# A nanobody against a Lactobacillus SRPBCC family protein

## The covered surface

The surface covered by the nanobody combined polar loops with a largely hydrophobic helical stretch. It belonged to an SRPBCC family protein from an unclassified Lactobacillus, or possibly to one domain of that protein. Every structure and binding effect described here was predicted by computation, not measured.

Target sequence: MEQKIFTNVRLVNQNQEQVQRFLLQPQSILKWVPEIRITEQSSDQFVIERTTEAPNKREQIKIISDNDQVTYVSTQGKIAYQVEFQLSKQSGKTLIKESLYLADQAAGKLPLKLLKPIAKHAFNLNLNNLAQVLEAQS

Starting nanobody, numbered sequentially rather than by an antibody scheme: EVQLVESGGGLVQAGESLRLSCAASGSIASFWLPGWYRQPPGKQREGVAAILADGATGYAESVKGRFAISKANAKNTVYLQMNSLRPEDTAVYYCKVSSHLDDYWGQGTQVTVSS

Initially, binder W32 lay against the target loop E53–P55, while binder L33, Y37, A50 and L52 covered target L115, P111, L114 and I118, respectively. CDR3 made polar contacts with target E53 and K78. Each variant was built from, and compared with, the current lead.

## CDR3 and the neighbouring loops

The first variant carried S98F in CDR3, where the serine only grazed target K78. It was predicted to bind better and became the current lead. The phenylalanine rested against target K109, L110 and P111, and the binder shifted, giving up a backbone hydrogen bond and a salt bridge to target K78. Burying an aromatic ring against this nonpolar patch probably outweighed those losses.

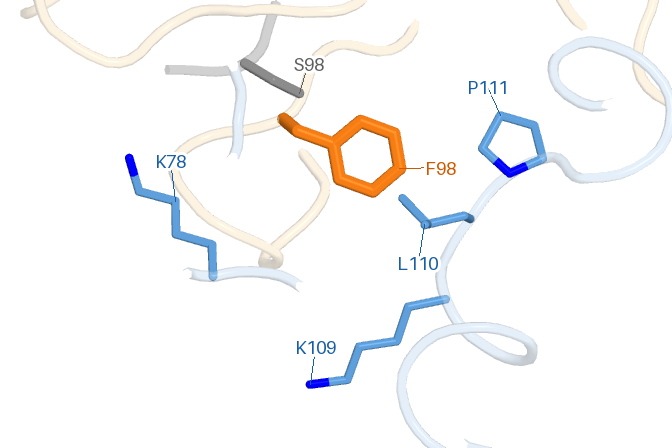
S98F beside target K78, K109, L110 and P111, with the old side chain gray, the new one orange and target residues blue. Throughout, dashed lines are the polar contacts of just the one model drawn; the description keeps to bonds found in a majority of the models.

Next came L33I in CDR1 and T57V in CDR2. The leucine touched target P111 and L115, and the threonine brushed target I118. The pair was predicted to impair binding. Valine made the same marginal contact, whereas isoleucine kept target L115 but lost P111. Branching nearer the backbone may have cost it reach, although the changes were not separated.

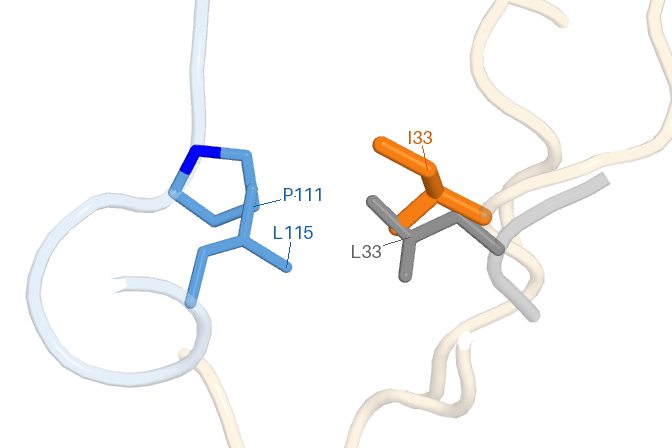
L33I with target P111 and L115.

A53K in CDR2 replaced an alanine lying against target E53, and K96N in CDR3 replaced a lysine at the fringe of target K109. The modelled interface deteriorated sharply, and the binder could not be placed reliably. A lysine near a glutamate might seem attractive, but it may have been too long for this spot; the loss of binder K96 could also have mattered.

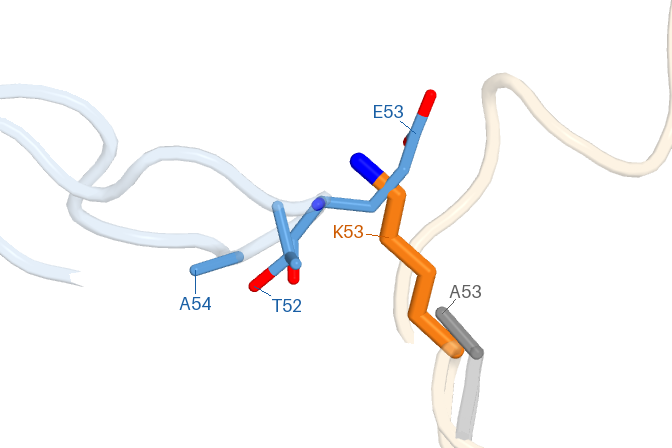
A53K overlaid on the earlier pose, near target T52, E53 and A54.

## The face around target P111, L114 and I118

Another variant combined A50V and G58L in CDR2 with F98M. The alanine sat against target L114, the glycine skirted target L114 and I118, and the phenylalanine covered target K109–P111. Together they were predicted to be strongly deleterious, leaving no dependable binding arrangement. The larger CDR2 residues may have crowded the helix, and flexible methionine may have been a poor substitute for a flat ring.

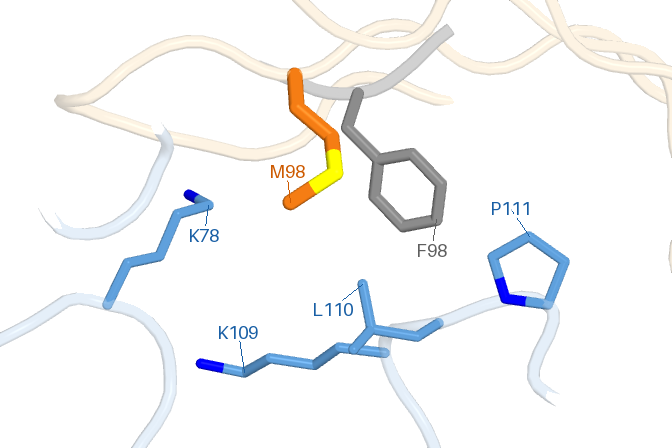
F98M with target K78, K109, L110 and P111.

T57W, F98V and L101G altered the threonine near target I118, the ring on target K109–P111, and a CDR3 leucine loosely adjoining target K78, I79, K109 and L110. This variant was predicted to bind far worse, and its position on the target was uncertain. Shrinking both CDR3 side chains presumably removed hydrophobic cover that a peripheral tryptophan could not replace.

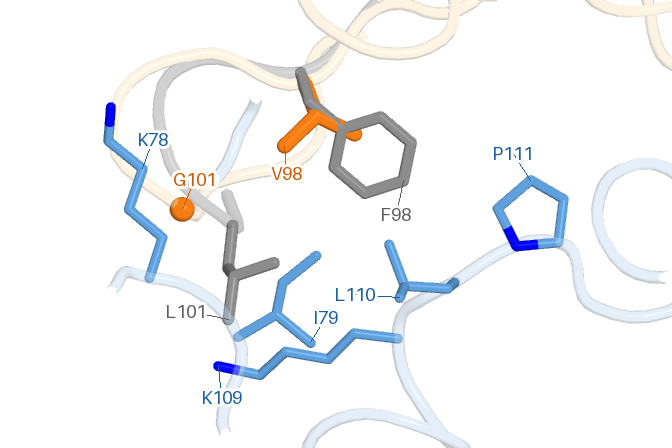
L101G and F98V overlaid on the earlier pose, with target K78, I79 and K109–P111.

L33S, made alone, changed the leucine bridging target P111 and L115. It was predicted to impair binding severely, and no convincing complex emerged. Because nothing else changed, this tied the effect to position 33: a short hydroxyl side chain probably could not cover these nonpolar target residues.

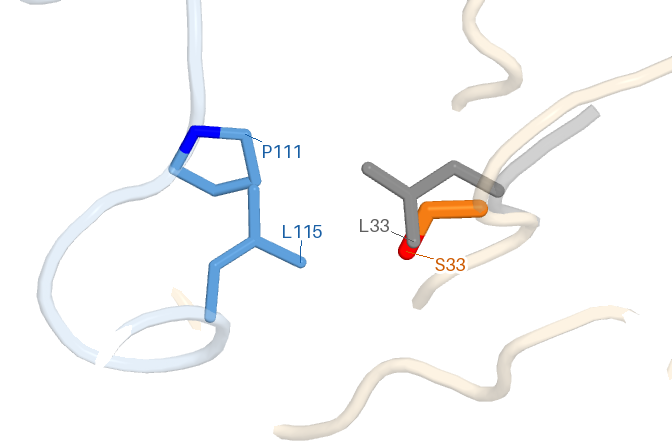
L33S overlaid on the earlier pose, beside target P111 and L115.

Serines were then introduced through A29S, A53S and F98S. The CDR1 alanine had no stable target contact, the CDR2 alanine touched target E53, and the phenylalanine lay on target K109–P111. The modelled interface deteriorated greatly, with no well-defined placement. Losing the ring was a likely contributor, but the starting design had docked with serine there, so the other changes may have added to the effect.

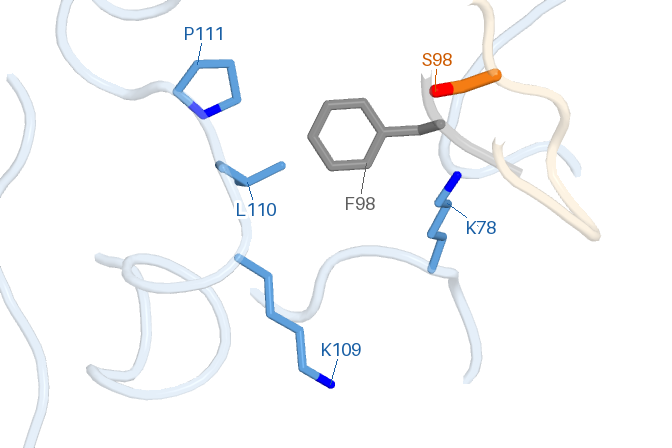
F98S with target K78, K109, L110 and P111.

G58A added a methyl group at the margin of target L114 and I118, while F98D exchanged the ring on target K109–P111 for an acid. The combination was predicted to be deleterious. Alanine did settle against both helix residues, but aspartate only skimmed target K78. The binder shifted, recovering some starting contacts and losing that between binder L33 and target P111. The extra methyl apparently could not compensate for the uncovered patch.

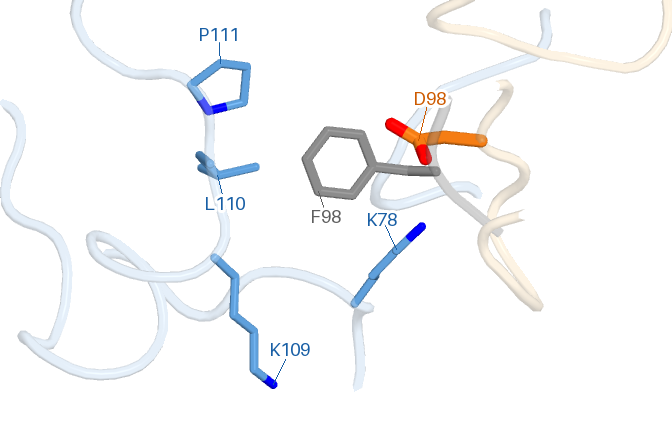
F98D with target K78, K109, L110 and P111.

L33V shortened the side chain on target P111 and L115, and A50S added a hydroxyl facing target L114. The variant was predicted to bind much worse and could not be positioned with confidence. Either reduced reach or added polarity could have disrupted contact with this hydrophobic face.

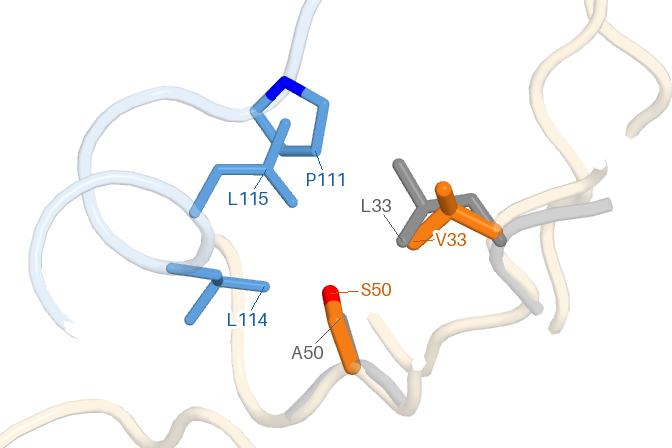
L33V and A50S overlaid on the earlier pose, with target P111, L114 and L115.

L33M, G58L and Y59F again changed the leucine on target P111 and L115, along with the glycine near target L114 and I118 and a CDR2 tyrosine grazing target L114. They were predicted to be highly deleterious, and the docking became unreliable. All the new residues were hydrophobic, which suggested that shape and available space mattered as well as nonpolar character.

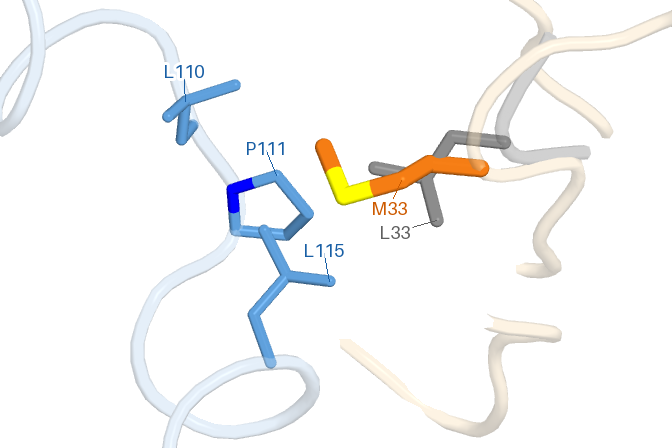
L33M overlaid on the earlier pose, with target L110, P111 and L115.

T57A and G58W, at positions lightly touching the target helix around I118, were combined with F98L on target K109–P111. The modelled interface deteriorated markedly, leaving no trustworthy structure of the complex. Tryptophan may have been too large for a glycine's place, although the simultaneous loss of phenylalanine prevented a firm attribution.

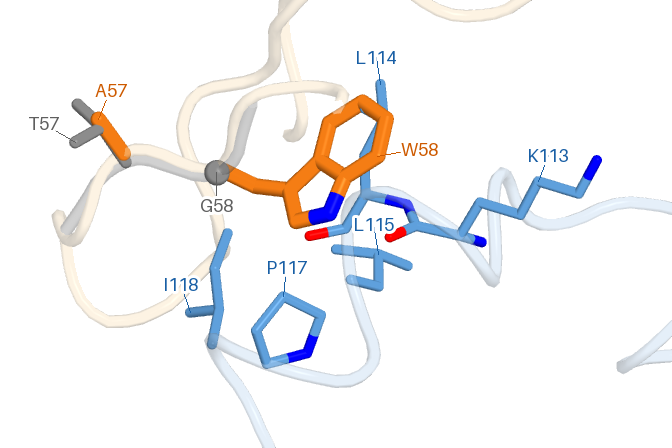
G58W and T57A overlaid on the earlier pose, with target K113, L114, L115, P117 and I118.

L33F and L101F placed aromatic rings where one leucine contacted target P111 and L115 and another bordered target K78, I79, K109 and L110. The pair was predicted to impair binding greatly, and no consistent contacts could be assigned. One or both sites may have lacked room for a rigid ring.

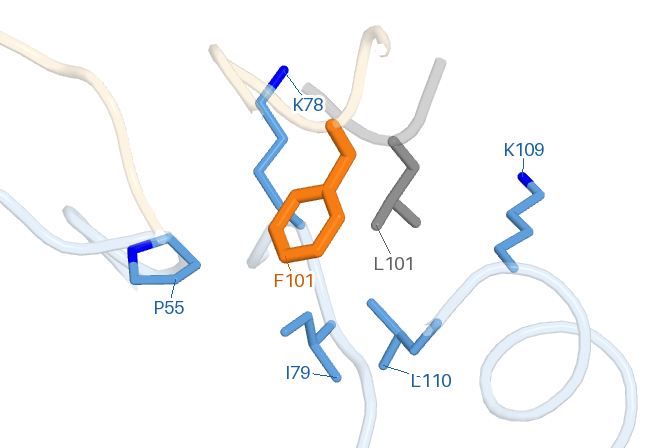
L101F with target P55, K78, I79, K109 and L110.

A50S, opposite target L114, was next paired with H100Y in CDR3, where the histidine leaned on target K78. This variant was predicted to bind far worse, with its orientation unresolved. Both variants containing A50S had behaved this way, consistent with a hydroxyl being unwelcome against leucine, but neither isolated it.

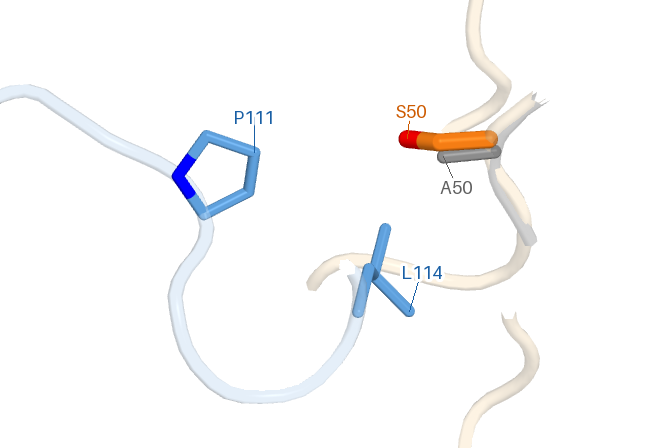
A50S with target P111 and L114.

## The target loops at A54 and K78 and their surroundings

A53S was combined with S99D in CDR3. The alanine touched target E53, and the serine had no lasting target contact. The modelled interface improved, and this variant became the current lead. Binder S53 formed a hydrogen bond to the backbone of target A54, whereas binder D99 still had no steady partner. The new bond was the most visible explanation, since a small hydroxyl suits an exposed loop backbone, but a contribution from the added charge remained possible.

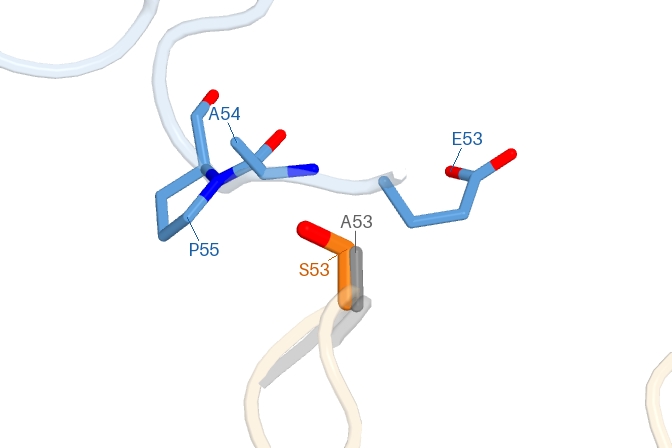
A53S beside target E53, A54 and P55, with the previous binder overlaid on the new pose.

S30R and P34L in CDR1 were introduced with D54N in CDR2. The serine lay at the edge of target K78, the proline made no stable contact, and the aspartate brushed target E53 and A54. The changes were predicted to be strongly beneficial and were carried forward together.

Binder R30 made a backbone hydrogen bond with target K78, binder N54 rested on target P55, and binder L34 remained out of steady contact. CDR3 also engaged more closely: binder D99 formed a salt bridge with target K78, and binder L101 a backbone hydrogen bond with target K109. Removing an acid near target E53 may have relieved repulsion, and replacing proline may have let the loops settle differently. No single change could be credited.

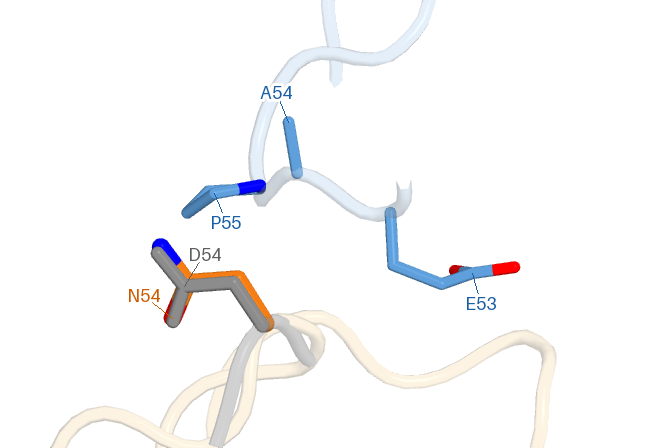
D54N with target E53, A54 and P55.

L101Y changed a leucine that now nestled against target Q105, A106 and L110, besides making the backbone bond to target K109. It was predicted to bind much worse. Tyrosine lost these contacts and merely grazed target K78. Binder R30 and W32 also let go of target K78, and new hydrogen bonds from binder H100 to target E53 and A54 did not compensate. The site probably suited a compact aliphatic side chain better than a long, polar-tipped ring.

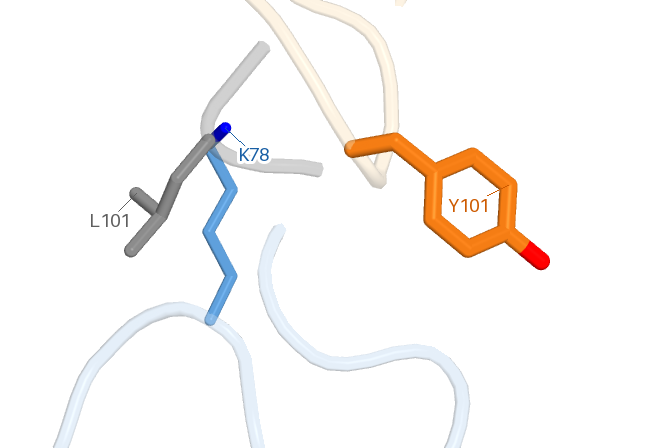
L101Y near target K78, with the previous binder overlaid on the new pose.

A56I changed a CDR2 alanine just reaching target I118, while F98D and L101R put charges in place of the side chains covering target K109–P111 and Q105, A106 and L110. The variant was predicted to impair binding severely. Isoleucine gained firmer contact with target I118, but both charged residues left their patches and only brushed target K78. Binder R30 and W32 again lost that lysine. The loss of hydrophobic cover by CDR3 probably dominated.

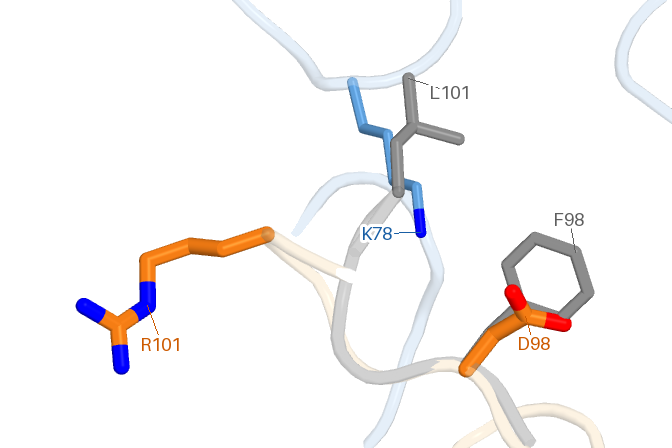
L101R and F98D near target K78, with the previous binder overlaid on the new pose.

## What the target wants from a binder

The best design carried S30R, P34L, A53S, D54N, S98F and S99D. It was predicted to bind far better than the starting nanobody, with a confidently modelled interface.

Final sequence: EVQLVESGGGLVQAGESLRLSCAASGSIARFWLLGWYRQPPGKQREGVAAILSNGATGYAESVKGRFAISKANAKNTVYLQMNSLRPEDTAVYYCKVFDHLDDYWGQGTQVTVSS

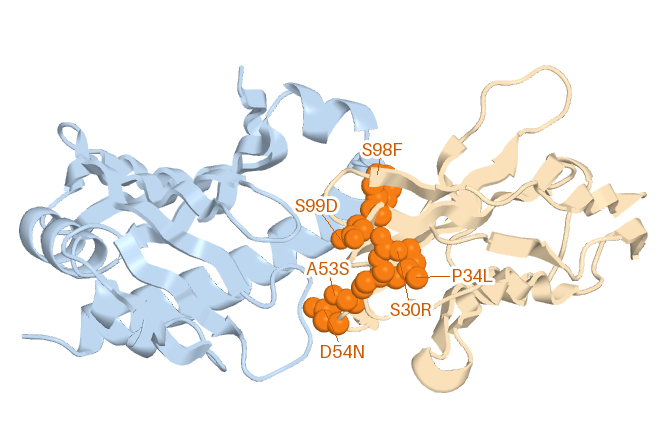
The final complex, with the target pale blue, the binder pale orange and side chains differing from the start as orange spheres.

The predictions favored closely fitted hydrophobic side chains at the centre. The clearest evidence, from single changes, supported binder F98 on target K109–P111, binder L33 on target P111 and L115, and binder L101 against target Q105, A106 and L110. Binder A50 appeared best kept small and nonpolar opposite target L114. Binder W32 covered target P55, K78, I79 and L110, binder Y37 met target P111, and binder L52 spanned target P55 and I118, although these positions were never varied.

Along the loops, the predictions favored polar residues, on evidence from combined changes. Binder S53 bonded to the backbone of target A54, neutral binder N54 lay on target P55, and binder R30, D99 and H100 surrounded target K78.

The predictions argued against serine at binder position 33 and tyrosine at 101. Less directly, they disfavored other replacements of those leucines or of binder F98, especially charges in place of the CDR3 hydrophobic residues, as well as a hydroxyl at binder position 50 and bulky side chains at 58.